Q: The target is a cysteine-rich secretory protein family protein from Kingella negevensis.

Target: MKSSIFSLIVISLLSACATTSNHTTEMLNSINAARAKARTCGDKHFQAAAPLRWNEKLANAAQKHAQEMADNRHFSHNSKDGKKSFDRIKAEGYQFWTTAENIAHGQSNVKEVMKSWLSSPRHCANLMNPNITEVGMAGAYNRNLNETPPVIYWVQDFGEPR

Starting minibinder: DDLDDDLDDDDDDDFDIVVGGGDDELSDDDIEKLKKIVGDILDMLDDYDDELSKKNKKKFRKFLDELNNAPKGKPRKFPIAGMDDDDDN

Structure prediction before any mutation:
Amino acid sequence: MKSSIFSLIVISLLSACATTSNHTTEMLNSINAARAKARTCGDKHFQAAAPLRWNEKLANAAQKHAQEMADNRHFSHNSKDGKKSFDRIKAEGYQFWTTAENIAHGQSNVKEVMKSWLSSPRHCANLMNPNITEVGMAGAYNRNLNETPPVIYWVQDFGEPR
Amino acid sequence: DDLDDDLDDDDDDDFDIVVGGGDDELSDDDIEKLKKIVGDILDMLDDYDDELSKKNKKKFRKFLDELNNAPKGKPRKFPIAGMDDDDDN
């Protein structure tokens, strides 16, 4: 049986990445803009660092923890069941030499949370660390609460992949 | 702006850094990679004088000693080393 296949289809995939990357692009650009300048974090001077790449496994870990913190009003690097940041990252299948995590809550957008992290000595040091090459970041809020404005929980996971 | 009310003022300046090879056995080259990363973490921590940073320096120095004592040519596992944060369960 031959059938004339009208395999015309083609180009349908051109814009799917654009939608997802709106928030990803904003987060990554803000992180890499911060890394592109030398800065002092508390008492530690950091030279400008290489730009990071977005990693989906780190982003998934960040999203899940941000959502768990928001749903439970629980602000900690540790999950409510006692898992640590690296346990969540390993659970996404990310193999690493090193990871780090920044968390925050209450900032309304990427610009505000980045400003807060950069003004905090240890969060700033995590952002400027030359030993990481990848990042994922997310914000989440509890959609079942009628908070106005919503309280957003933020997670930023960094890694050096193995 | 919204920073005034109901803020929990904990957690705003924690390191949460972890190093290690996971469950895999590490080669000599892998161990040298970890030595470099741990050395750079120790250099970073030298510029912070609080008690948590001093505790973490001791922990990472111990881990670096374990890496330095690893026998050459013999792959082995190294446990993950992370910053102390006293939330043990």

All structures and binding effects here are computed, not measured.

What comes of editing the binder with G to W at position 22, Y to W at position 48 and D to Q at position 87?

A: The set is predicted to be harmless but no real gain, so the starting design remains the incumbent. W48 trades tyrosine's hydrogen bond to the target's C41 backbone for packing against target P121, R122 and A125. W22 leans on target R162, while Q87 stays free. Gains and losses may cancel.

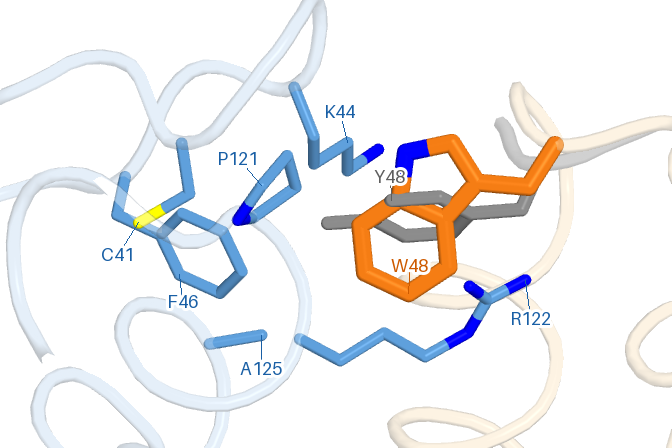
Y to W at position 48, old side chain gray and new orange, with target residues including C41, P121 and R122 in blue. Each close-up shows one of several predicted models, with close polar atoms joined by dashes; the text follows the consensus of the predictions, so the two can differ.

Q: What about D to L at position 12, G to P at position 21 and D to F at position 47?

A: The predicted effect is positive, and all three enter the incumbent. L12 keeps a backbone hydrogen bond to target H123. P21 rests against target W97 and R162 and may stiffen its loop. F47 gives up a salt bridge to target K44 but lies against both D43 and K44. Nonpolar packing plausibly helps, though no edit is isolated.

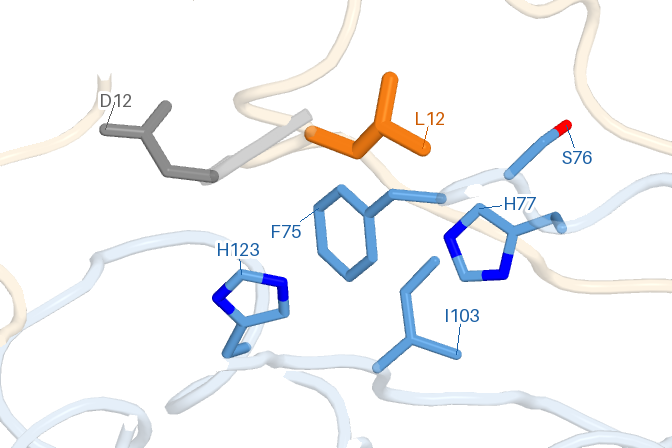
D to L at position 12, with target F75, I103 and H123.

Q: Next, D to E at position 10, F to Y at position 15, K to R at position 36 and D to A at position 50?

A: These are predicted to be very damaging. Y15 shifts from target A125 toward N126, and A50 loses the salt bridge to target R122, while E10 and R36 behave as before. Disturbance around R122 is a likely cause.

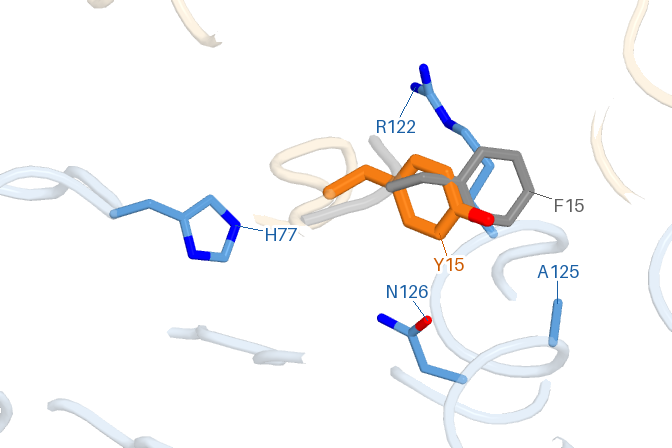
F to Y at position 15, with target R122, A125 and N126.

Q: And D to W at position 1, P to D at position 21, F to M at position 47 and Y to F at position 48?

A: This is expected to be a weaker binder, and its pose shifts. D21 gains a salt bridge to target R162 but leaves W97. M47 loses target D43, and F48 lacks the hydroxyl for bonding to target C41. W1 finds no lasting partner.

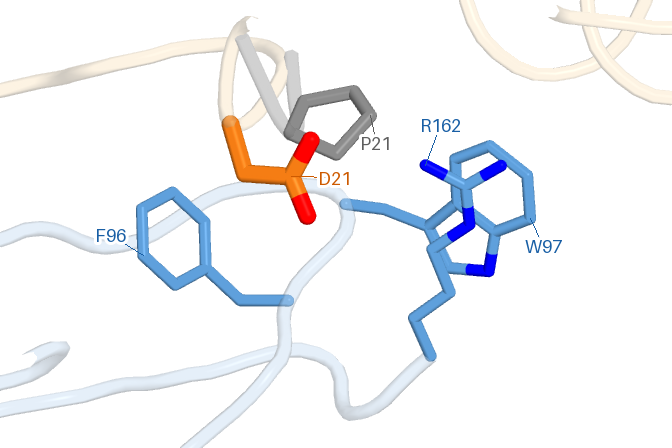
P to D at position 21, with target F96, W97 and R162.

Q: How about L to M at position 12, L to I at position 26, F to H at position 47 and Y to L at position 48?

A: The predicted effect is negative. The binder moves, M12 lets go of target H123, and the smaller L48 loses target P121. That apparently outweighs I26 meeting target W97 and H47 taking over the bond to target C41.

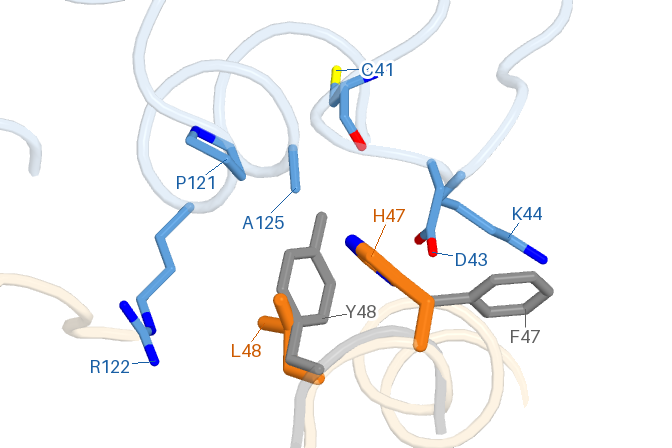
F to H at position 47 and Y to L at position 48, with target C41, K44 and R122.

Q: What follows from D to W at position 13, D to W at position 30, D to N at position 40 and F to R at position 47?

A: The round is predicted to be very harmful, and no reliable pose emerges. Tryptophan cannot replace D13's salt bridge to target R122, and R47 might repel target K44, but the new contacts are unknown.

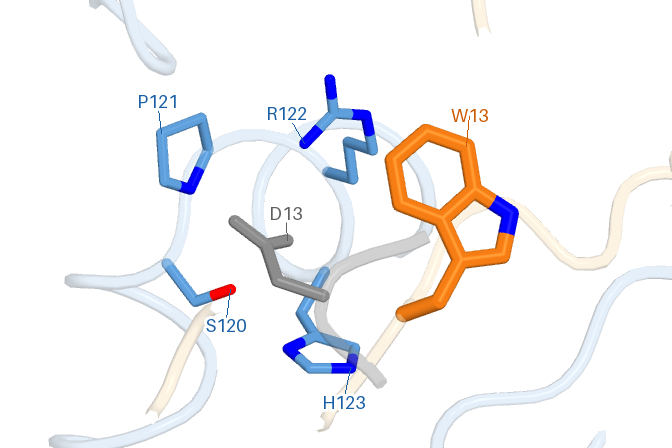
D to W at position 13, overlaid on the earlier pose, with target S120 and R122.

Q: Then D to Y at position 14, F to Y at position 15, V to P at position 18 and D to P at position 43?

A: The predicted effect is strongly negative, leaving the binder's placement uncertain. V18 pairs its backbone with target T99, and proline lacks the amide hydrogen used in strand pairing. P43 may also distort the binder's first helix.

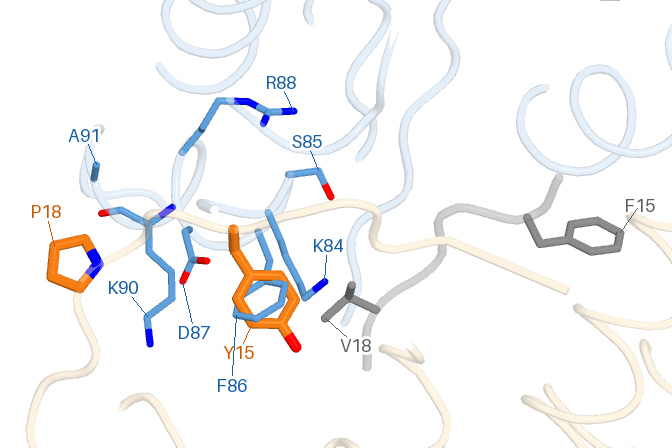
V to P at position 18 and F to Y at position 15, overlaid on the earlier pose, with target S85, F86 and K90.

Q: What of D to L at position 11, D to Q at position 14, D to E at position 24 and F to Y at position 47?

A: Together they are predicted to be advantageous, and all four join the incumbent. Where D11 has no stable partner, L11 nestles against target A104, S116 and H123. Nearby, the backbones of binder D9 and D10 bond to target H105, and L12 reaches target I103. The other edits preserve their contacts, so a hydrophobic anchor at position 11 is the likeliest explanation, though untested alone.

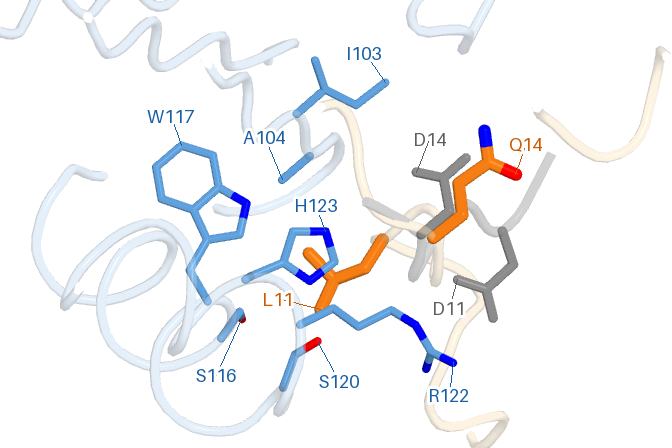
D to L at position 11 and D to Q at position 14, old binder overlaid on the new pose, with target A104, S116 and H123.

Q: Now F to L at position 15, D to N at position 16, E to D at position 24 and L to F at position 34?

A: A much weaker binder is expected. L15 loses target A125, N16 loses the hydrogen bond to target H77, and the bonds to target H105 vanish. D24 and F34 keep the same partners. Removing the negative charge beside target E101 does not appear to compensate.

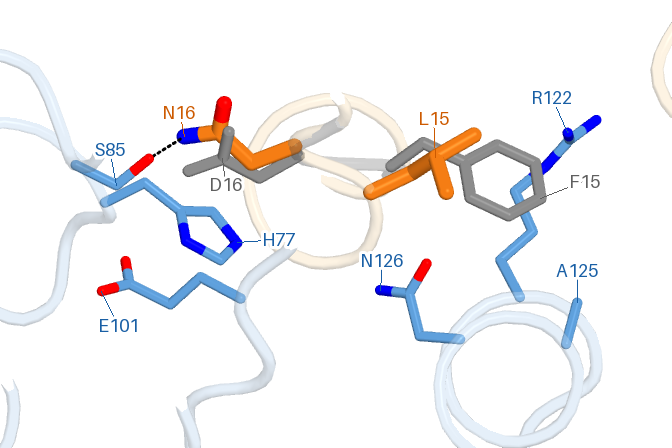
D to N at position 16 and F to L at position 15, with target H77, E101 and A125.

Q: And L to M at position 11, F to Y at position 15, D to N at position 16 and Y to L at position 48?

A: This is predicted to be harmful. In an altered pose, M11 only grazes the target and N16 again lacks the bond to target H77. Y15 and L48 hold target R122 but lose A125 and P121 respectively.

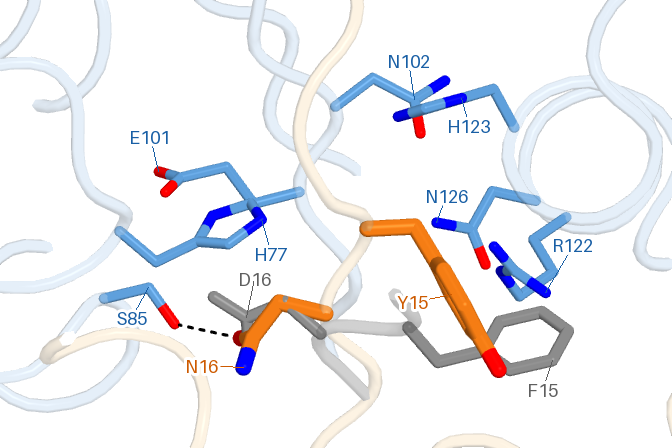
D to N at position 16 and F to Y at position 15, with target H77, S85 and R122.

Q: What about L to H at position 12, F to M at position 15, L to F at position 26 and I to L at position 80?

A: The set is predicted to be severely damaging. M15 merely brushes target R122, where the ring sat snugly, and binder D16 loses its bond to target H77. F26 trades target W97 for R162. H12 adds contact with target H77, and L80 stays on target F86.

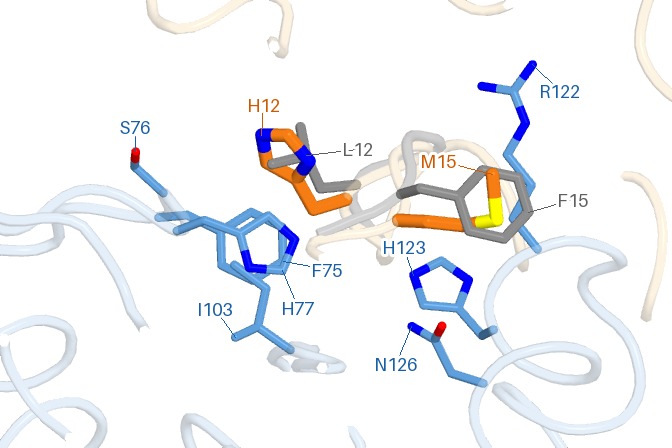
L to H at position 12 and F to M at position 15, with target F75, H77 and R122.

Q: Next, L to E at position 11, F to K at position 15, V to K at position 18 and I to F at position 80?

A: The predicted effect is sharply negative. The pose changes, E11, K15 and F80 all disengage, and K18 loses the backbone bonds to target T98 and T99. Charges seem poorly suited to these nonpolar sites.

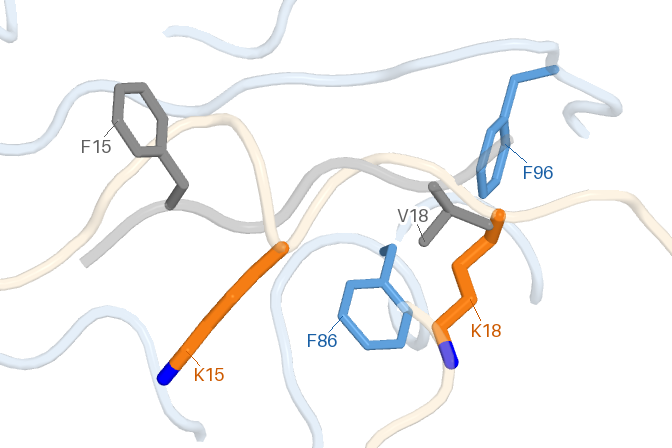
V to K at position 18 and F to K at position 15, old binder overlaid on the new pose, with target F86 and F96.

Q: How do F to L at position 15, I to L at position 37 and Y to L at position 48 fare?

A: They are expected to give a far weaker binder. L15 and L48 scarcely reach target R122, suggesting that leucine cannot replace the broad rings there. L37 swaps target T98 for W97.

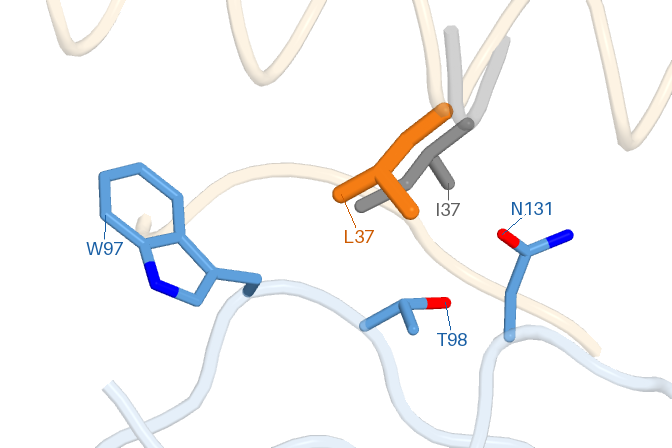
I to L at position 37, with target W97, T98 and N131.

Q: And F to Y at position 15, D to A at position 16, K to P at position 33 and D to E at position 40?

A: These are predicted to be highly damaging. A16 cannot make the side-chain bonds to target H77 and S85, and P33 gives up target W97 and the salt bridge to E160. In the shifted pose, Y15 gains bonds to target H77 and R122, and E40 retains target N131.

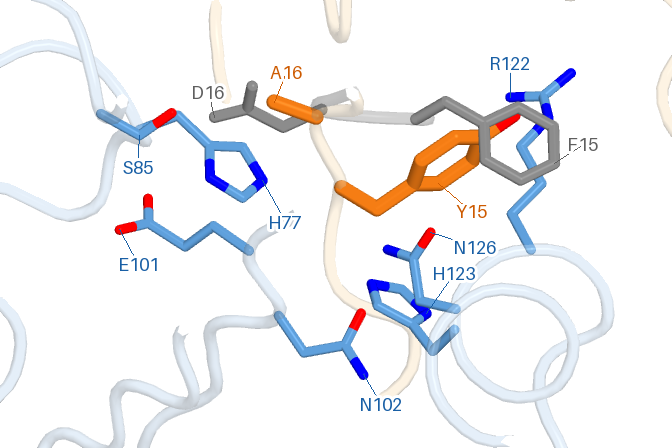
D to A at position 16 and F to Y at position 15, with target H77, S85 and R122.

Q: What of I to Y at position 17, E to Y at position 24, D to L at position 40 and Y to I at position 48?

A: The predicted effect is heavily negative, without a trustworthy pose. The edits remove a salt bridge to target R162, a hydrogen bond to target N131 and a ring against target P121 and R122. I17 has only glancing contacts, so its role is unclear.

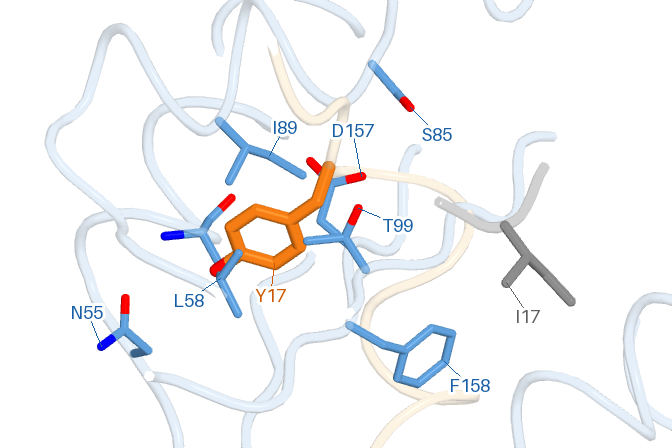
I to Y at position 17, overlaid on the earlier pose, with target S85, I89 and T99.

Q: Then D to E at position 13, D to V at position 16 and L to Y at position 26?

A: This round is predicted to be very harmful. V16 takes the contacts V18 has in the incumbent, including target F86 and F96, suggesting that the strand slips out of register. E13 loses the salt bridge to target R122, although Y26 adds a bond to target R162.

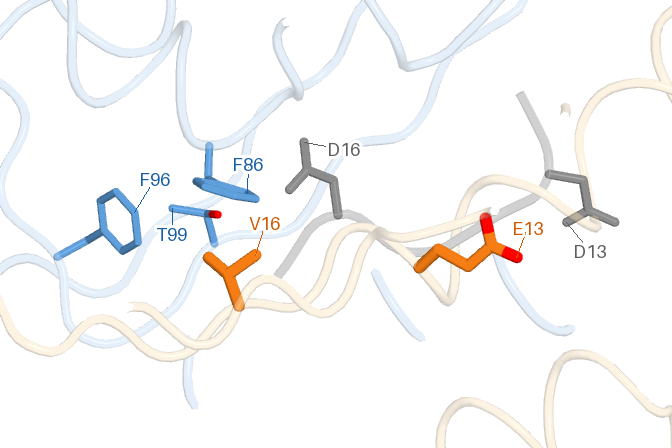
D to V at position 16 and D to E at position 13, old binder overlaid on the new pose, with target F86, F96 and T99.

Q: How about F to L at position 15, I to H at position 17 and D to Y at position 85?

A: A much weaker binder is predicted. H17 gains hydrogen bonds to target T98 and N129, and Y85 replaces a bond to target N78 with packing. However, L15 loses target A125, and the preceding loop loses its bonds to target H105 and salt bridge to R122.

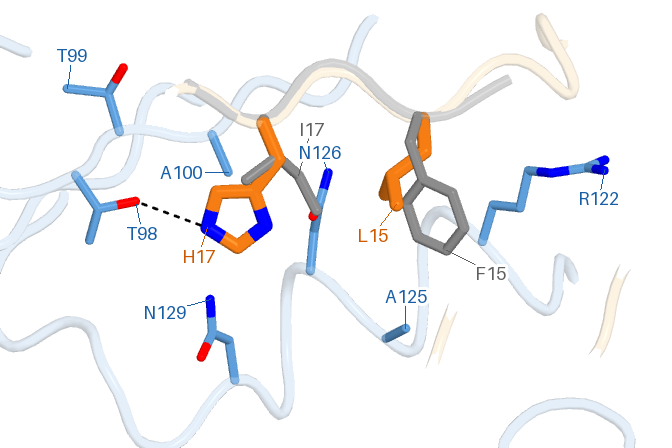
I to H at position 17 and F to L at position 15, with target T98, A125 and N129.

Q: And V to P at position 18, G to T at position 20, E to Q at position 24 and K to W at position 36?

A: The predicted effect is strongly negative, and the binder cannot be placed reliably. P18 and T20 may disrupt backbone pairing with target T99 and W97, while Q24 lacks the charge to pair with target R162. W36 replaces a lysine bonded to target N131.

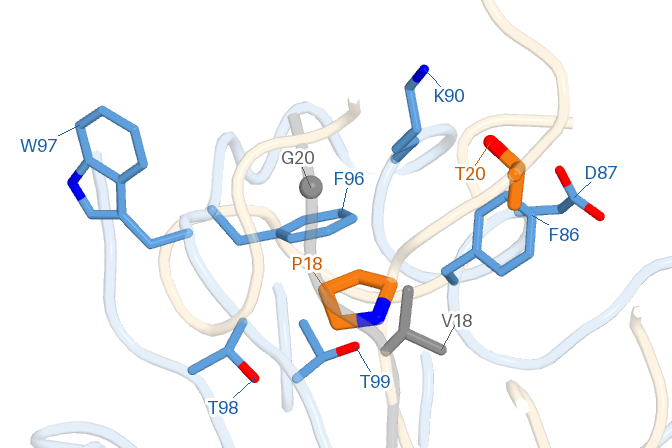
V to P at position 18 and G to T at position 20, overlaid on the earlier pose, with target F86, W97 and T99.

Q: Which design is best overall?

A: The incumbent from round eight, carrying L11, L12, Q14, P21, E24 and Y47. It is expected to be a far stronger binder than the start, with a confidently modelled interface.

Its sequence: DDLDDDLDDDLLDQFDIVVGPGDEELSDDDIEKLKKIVGDILDMLDYYDDELSKKNKKKFRKFLDELNNAPKGKPRKFPIAGMDDDDDN

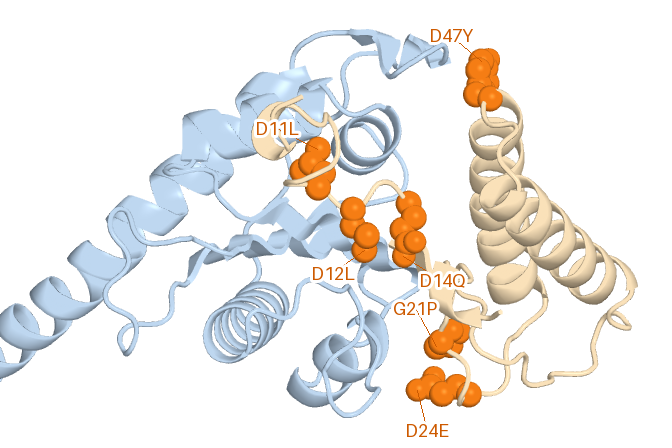
The final complex, target pale blue and binder pale orange, with side chains that differ from the start as orange spheres.

Q: What does this target want from a binder?

A: The predictions favor a strand paired with target T99 and E101, with binder D16 bonding to target H77 and S85, and a small hydrophobic V18 against target F86 and F96. They favor aromatic rings at binder positions 15 and 48 around target R122, with acidic D13 and D50 nearby. Every variant replacing F15 or D16 fares worse, although always alongside other edits.

They also favor leucines at binder positions 11 and 12 near target A104 and I103, proline at 21 against target W97, an acid at 24 for target R162, and a ring at 47 beside target K44. They argue against proline in the strand or first helix, charges at the nonpolar anchors, and swapping the rings for aliphatic side chains.